The target is a chemotaxis protein from Lactobacillaceae, or possibly one domain of it. The site is an almost entirely helical surface, where glutamates and other polar residues lie alongside methionine, isoleucine and valine.

Target sequence: MKKATIQTYMPVLSKVIESTEKMGEELNPSFEKLRQAIDNDAVAKMVPAEFNDIQMEFSDGTEQYQQNLAQLKKVAVPARLMGRHRNLLAAYEAYTNACAAMTASMNIDDQTIDVAAFNQAETDQETEMGRVSNNVQRIMNTVM

The binder is an antibody Fv, which starts as: VH: DVQLQESGPGLVKPSQSLSLTCTVTGYSIAFAEKQNWIRQFPGNKLEWMGYINRDGTTRYNPSLKSRISITRDTSKNQFFLQLNSVTTEDTATYYCAINLVFFAYWGQGTLVTVSA VL: DIVLTQSPTIMSVSPGEKVTLTCSASSSINFLNMYWYQQKPGSSPKVWIYSTSNLLSGVPARFSGSGSGTSYSLTISSMEAEDAASYFCLQRSSKGSTFGGGTKLELK

This is the structural model for those sequences.
Amino acid sequence: MKKATIQTYMPVLSKVIESTEKMGEELNPSFEKLRQAIDNDAVAKMVPAEFNDIQMEFSDGTEQYQQNLAQLKKVAVPARLMGRHRNLLAAYEAYTNACAAMTASMNIDDQTIDVAAFNQAETDQETEMGRVSNNVQRIMNTVM
Amino acid sequence: DVQLQESGPGLVKPSQSLSLTCTVTGYSIAFAEKQNWIRQFPGNKLEWMGYINRDGTTRYNPSLKSRISITRDTSKNQFFLQLNSVTTEDTATYYCAINLVFFAYWGQGTLVTVSA
Amino acid sequence: DIVLTQSPTIMSVSPGEKVTLTCSASSSINFLNMYWYQQKPGSSPKVWIYSTSNLLSGVPARFSGSGSGTSYSLTISSMEAEDAASYFCLQRSSKGSTFGGGTKLELK
């Protein structure tokens, strides 16, 4: 097992957060396109291949967030960070679940969206990422 | 504590190359995400010049891409800026900075004047 | 490339007044990538607000950040003398960074 030190913990945390930011950047164009279609009552008018590709991209994004969560669960945690790391895990898991819920709001069989579920998932993503950010700041304040 | 200090010549002649060193203490740059160079012109405008990443790969501001090189020596915990073919328009305060998660740690800056 | 526009370049504000600084992006930005820096004369820029709305530790509670998409703002609920500084927005992404032109906030 790797020794649980700041020098072995911080690179894992940094990589997870970098991966999370990068995935948000990659998904943003598809999200904006879908949000615009929802707001204009035009989801049914989208090209079916485009709608399906967006759902696939969202599903792939959720899988990346699940891999990130697994890395956070696996990392050896210095004793003084264990409580803060536990809170980070809870927030990140909730974020990942919100991303999965957004994907689940899309029905590719009839090209529809449960708009209430989509909007709730969007709100949950924002809320839970705020909590992820807060927990990361608390960890950084402890080690810096 | 993490500290960054820029060093290099304060005066460079037009058409020459500008070379700066950032010396980092308190954290290994081998683990830092992005090791950046930023400059601030007279009039206070800030320009991100580029970074070298943890894995040694680089990304540069397109406006500088033909003239800029960022390198590092992890054994000395230093990273470097080279800007070729300078003109008086390259006169600025040059900062090094490292990203660490949501935070950034900046050096104090060094003024480089490009003048005949 | 994303262009960040801050206007006006200089803003003069009386003590106690509410201040709103704006930053417009040429295209949509993920909220995680929007930052605000404060810079006082003779000092390097400092991260002030990260990820649109999160205050760095030690930043006074009278500061707040908000925005989404292409429109972002930094608000000071009640101007104090120590808040006089230049403020820059920044988009910070895996593909590089872009600074806004800055707004110099002066005390009247």

All structures here are computed, and each change in binding is a prediction rather than a measurement. Numbering is sequential along each chain, not by an antibody scheme. Binder residues are marked VH or VL, and unmarked residues belong to the target. Each trial is compared with the baseline, the best design so far.

Trial 1, VH K34R in CDR-H1, is predicted to be helpful and becomes the baseline. The lysine forms a salt bridge with E18, whereas the arginine only grazes it, and VL L32 gains contact with T20. These contacts do not readily explain the improvement.

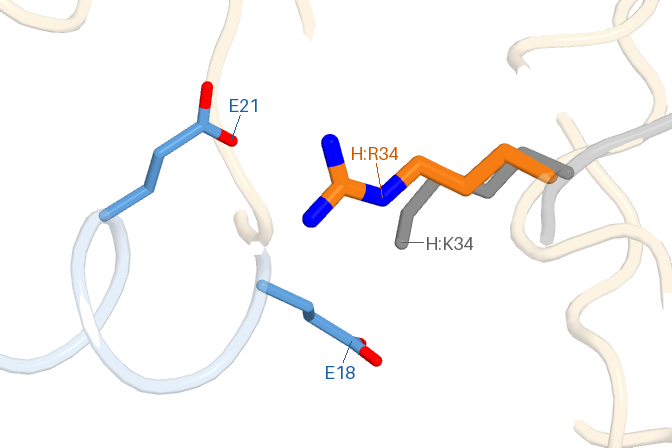
VH K34R near E18 and E21, with the old side chain gray, the new one orange and target residues blue. The close-ups each come from a single predicted structure, whose polar contacts are dashed; a bond that most other predictions lack is treated as absent in the text.

Trial 2, VH R34L, is expected to reduce affinity sharply and is dropped. The arginine's light touch on E18 gives way to a complex that cannot be reliably placed. Since lysine and arginine both work here, positive charge may matter near this acidic stretch.

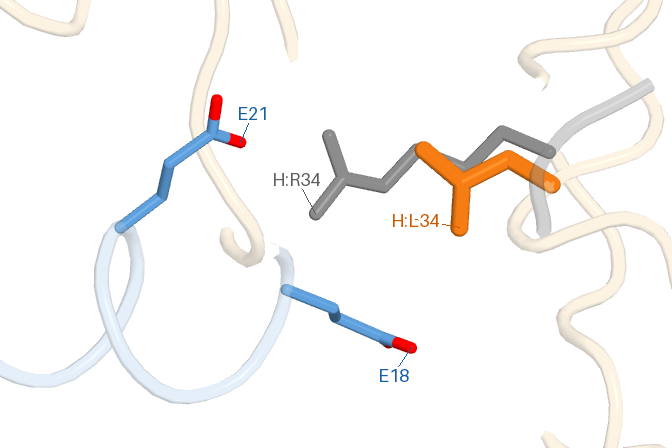
VH R34L beside E18 and E21.

In trial 3, VH V101P + VL I29V is far inferior by the score and is discarded. In the baseline, VH V101 in CDR-H3 rests against I17 and V136, and VL I29 brushes N28. The variant has no dependable pose. Proline may distort the loop, but neither mutation is tested alone.

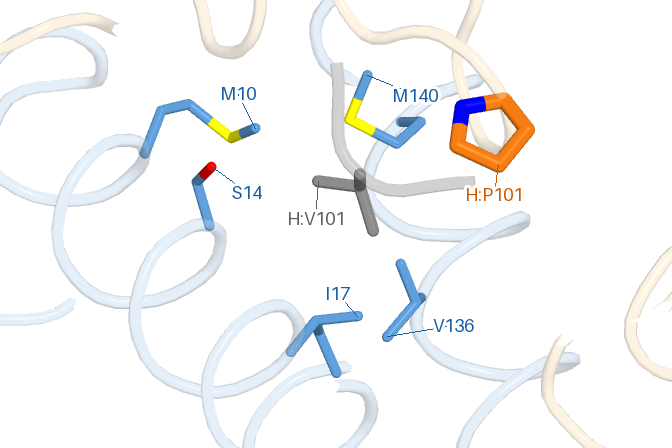
VH V101P laid onto the earlier pose, near S14, I17, V136 and M140.

Trial 4, VL L32S in CDR-L1, is predicted to be harmful, so leucine stays. It lies against T20 and M129, while serine holds no lasting contact. VH F102 also loses I17, suggesting that the leucine helps seat more than its own loop.

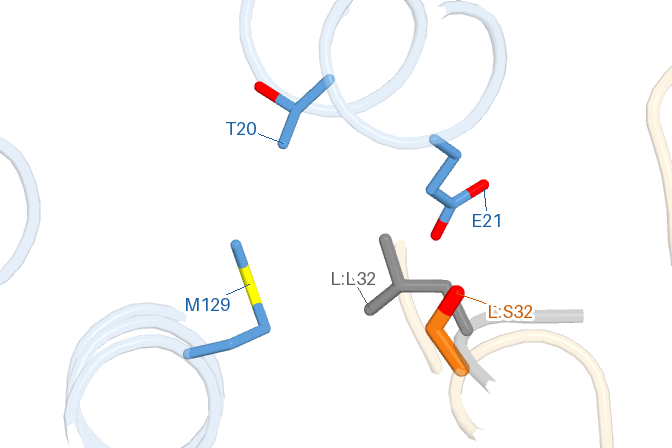
VL L32S with T20, E21 and M129.

Reduced affinity is expected from trial 5, VL N30K, which is not kept. The asparagine touches G24 and N28 and hydrogen-bonds to the G24 backbone, while lysine retains only N28. A new hydrogen bond from VH N53 to E18 apparently cannot offset this and other losses.

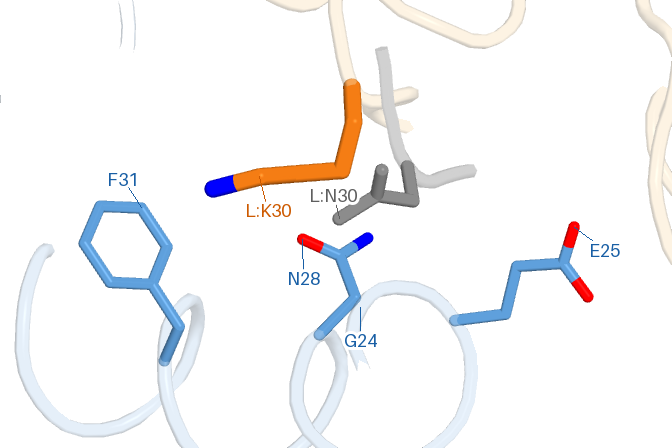
VL N30K near G24, E25 and N28.

Trial 6, VH V101L, is superior by the score and is carried forward. Leucine keeps the valine's contacts with I17 and V136 and extends to L13, S14 and M140. The longer side chain probably fills this largely hydrophobic patch better. Elsewhere, VL R92 gains a salt bridge with E21.

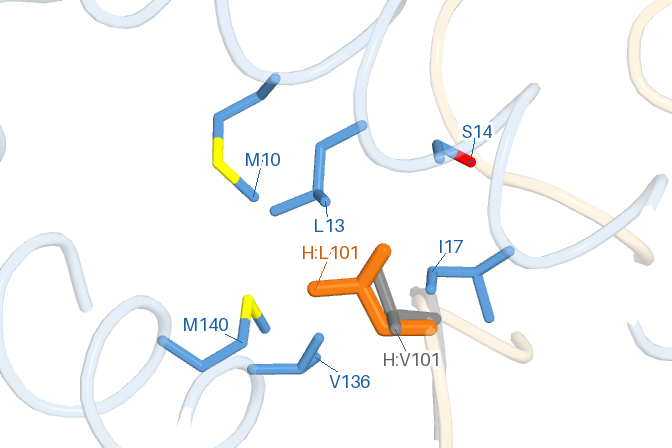
VH V101L among L13, S14, I17, V136 and M140.

Trial 7, VL L32D, is predicted to be very harmful and is rejected. Leucine nestles against T20, E21 and M129, but with aspartate no convincing pose emerges. Like serine, aspartate gives up nonpolar bulk, and repulsion from E21 may explain its heavier penalty.

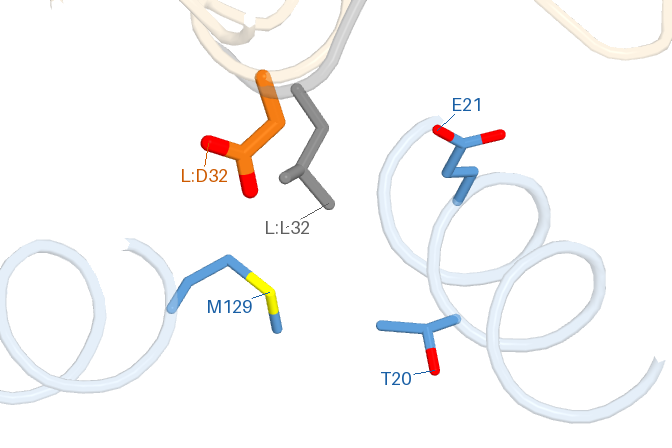
VL L32D laid onto the earlier pose, with T20, E21 and M129.

In trial 8, VL S93N in CDR-L3 is inferior by the score, leaving the baseline unchanged. Both side chains sit against E25, and the variant even adds a hydrogen bond from VL Y35 to E21. The contacts leave this result unexplained.

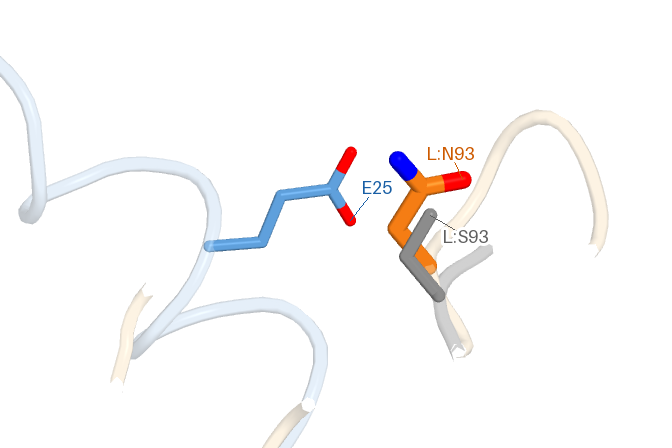
VL S93N next to E25.

Trial 9, VH R54N + VL S57W + VL R92F, is expected to reduce affinity greatly and is set aside. VH R54 in CDR-H2 hydrogen-bonds to S14 and pairs with E18, which asparagine scarcely reaches. VL W57 loses the backbone hydrogen bond to Q137, and VL F92 loses the salt bridge with E21. Removing two arginines that face glutamates is a plausible cause, though the effects cannot be separated.

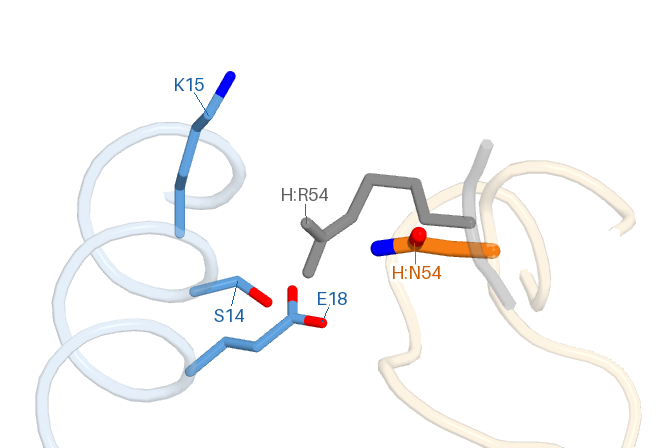
VH R54N with S14, K15 and E18.

Trial 10, VL N30Y + VL L56A, is predicted to be helpful, and both mutations join the baseline. Tyrosine gives up the hydrogen bond to G24 but spreads across G24, E25 and N28. VL position 56 only skims Q137 before and after. The ring's broader contact may be responsible, but no variant isolates it.

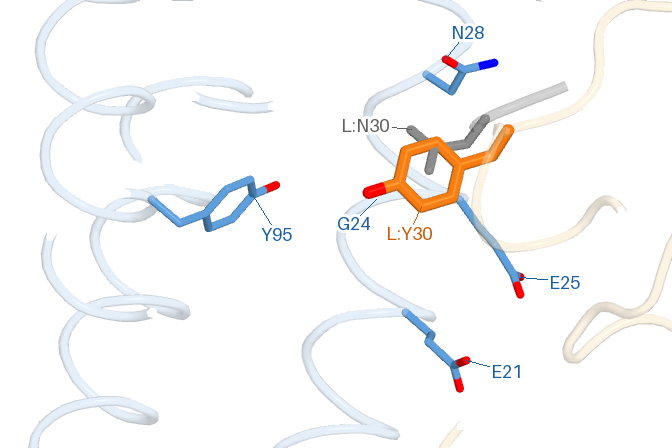
VL N30Y near G24, E25 and N28.

Trial 11, VL F31R, is predicted to be harmless but no real gain, so it is not adopted. Phenylalanine leans on M129, while arginine finds no steady partner. The ring's contact therefore seems dispensable.

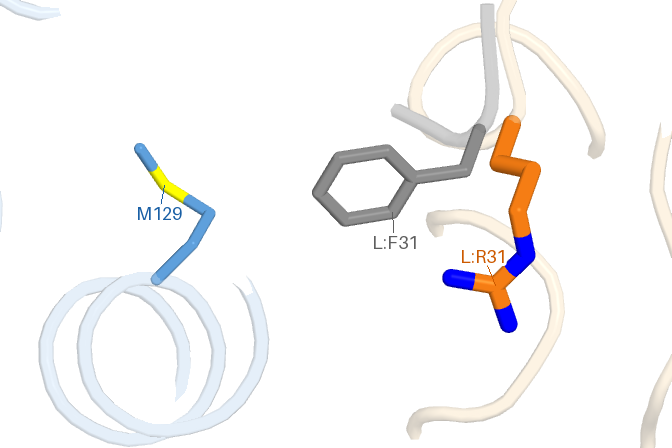
VL F31R beside M129.

In trial 12, VH F31N + VH L100I + VL F31G is expected to enhance affinity and becomes the baseline. VH N31 trades the ring's contact with P11 for a faint one with S14, and VH I100 stays against M140. VL G31 leaves M129 and makes a backbone hydrogen bond to E122.

The pose also shifts: VH R34 now pairs with E25, VH F102 reaches M129, and VL Y30 moves off G24 and E25 to lie on N28, Q125 and the target's own F31. The gain may come from this reseating, and no single mutation can take the credit.

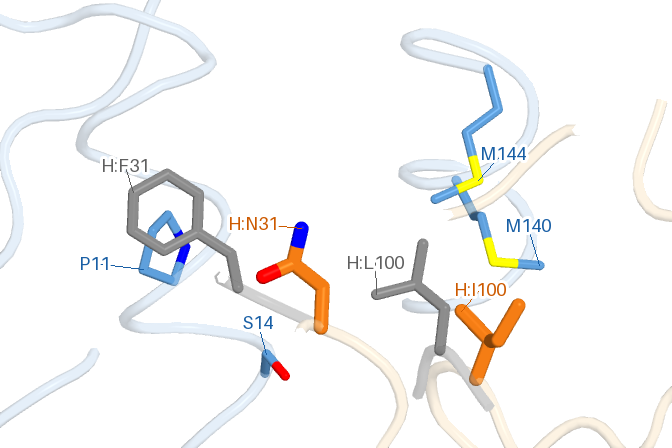
VH L100I and VH F31N with P11, S14, M140 and M144.

Trial 13, VL G31A, is inferior by the score, so glycine remains. Alanine loses the backbone hydrogen bond to E122, and the bonds from VL Q91 to E32 and VL R92 to N28 also disappear. In the shifted pose, the loop may need a backbone shape that glycine adopts more easily.

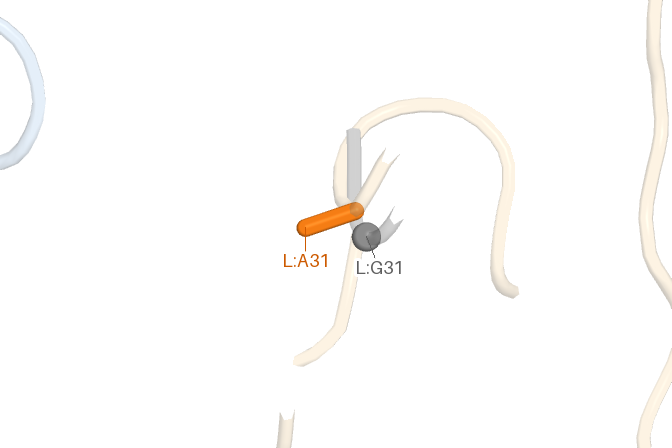
VL G31A, with the old binder laid onto the new pose and no target residue close enough to draw.

Trial 14, VH Y27L + VH R54L, is predicted to be harmful and is dropped. VH Y27 rests on M144, whereas its replacement merely grazes M140. VH L54 lies along S14, K15 and E18 but cannot make the arginine's hydrogen bond or salt bridge. VH L101 also loses S14 and M140, and either mutation could be responsible.

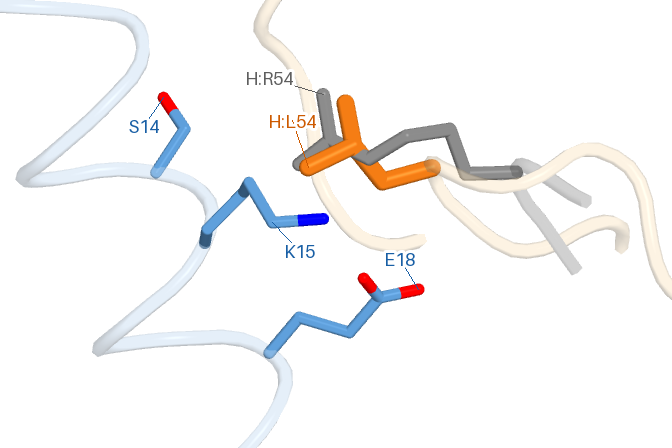
VH R54L alongside S14, K15 and E18.

A large reduction in affinity is expected from trial 15, VL S28D, which is rejected. Serine contacts R35 and Q36, while aspartate ends up against E32, where the like charges probably repel. The pose shifts, breaking the salt bridge from VH R34 to E25 and taking VH F102 off M129 and V132.

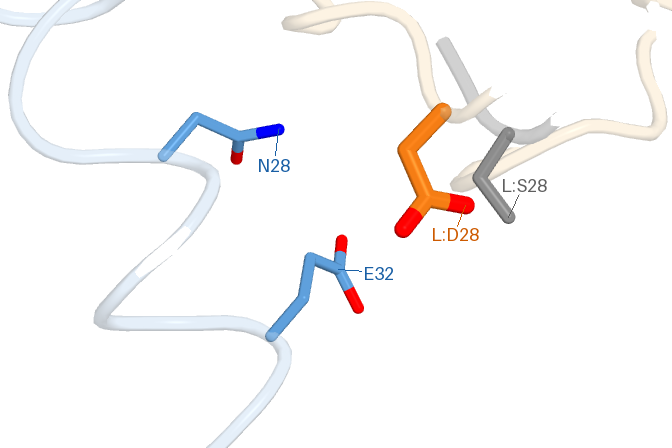
VL S28D near N28 and E32, with the old binder laid onto the new pose.

Trial 16, VH R54L + VL Y30H, is far inferior by the score and is not kept. Leucine again forfeits the salt bridge with E18, though its backbone hydrogen-bonds there. Histidine keeps the hydrogen bond to Q125 and adds a backbone one to N28, but of the tyrosine's packing partners it retains only target F31. Hydrogen bonds from CDR-L3 to E32 and N28 are also lost. How the cost divides between the mutations is unknown.

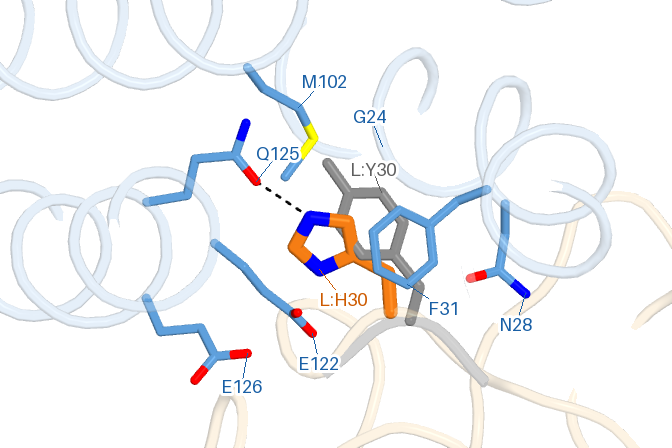
VL Y30H with target residues N28, F31 and Q125.

The best design is the one from trial 12, which is predicted to bind far better than the start. It carries VH F31N + VH K34R + VH L100I + VH V101L + VL N30Y + VL F31G + VL L56A.

Final sequence: VH: DVQLQESGPGLVKPSQSLSLTCTVTGYSIANAERQNWIRQFPGNKLEWMGYINRDGTTRYNPSLKSRISITRDTSKNQFFLQLNSVTTEDTATYYCAINILFFAYWGQGTLVTVSA VL: DIVLTQSPTIMSVSPGEKVTLTCSASSSIYGLNMYWYQQKPGSSPKVWIYSTSNLASGVPARFSGSGSGTSYSLTISSMEAEDAASYFCLQRSSKGSTFGGGTKLELK

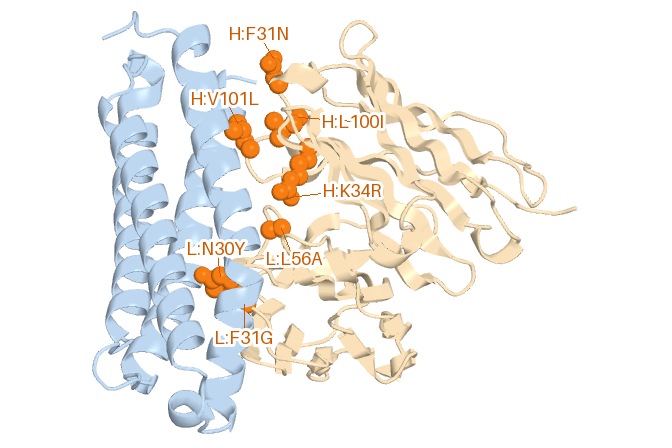
The final complex, with the target pale blue, the binder pale orange and side chains that differ from the start as orange spheres.

Against this target, the predictions favor a hydrophobic CDR-H3, with leucine at VH 101 and phenylalanine at VH 102 covering the patch around I17, V136 and M140. In CDR-L1 they favor leucine at VL 32 against M129 and, in the final pose, glycine at VL 31. Tyrosine at VL 30 also appears suitable, although it is only tested with other mutations.

Along the acidic helix, the predictions favor arginines at VH 34, VH 54 and VL 92 facing E18, E21 and E25, with the evidence for the latter two coming from combined mutations. Positive charge is not a general remedy, as lysine at VL 30 and arginine at VL 31 show. The predictions argue most clearly against aspartate at VL 28 or VL 32, near the target's glutamates, and against replacing the interface arginines with uncharged side chains.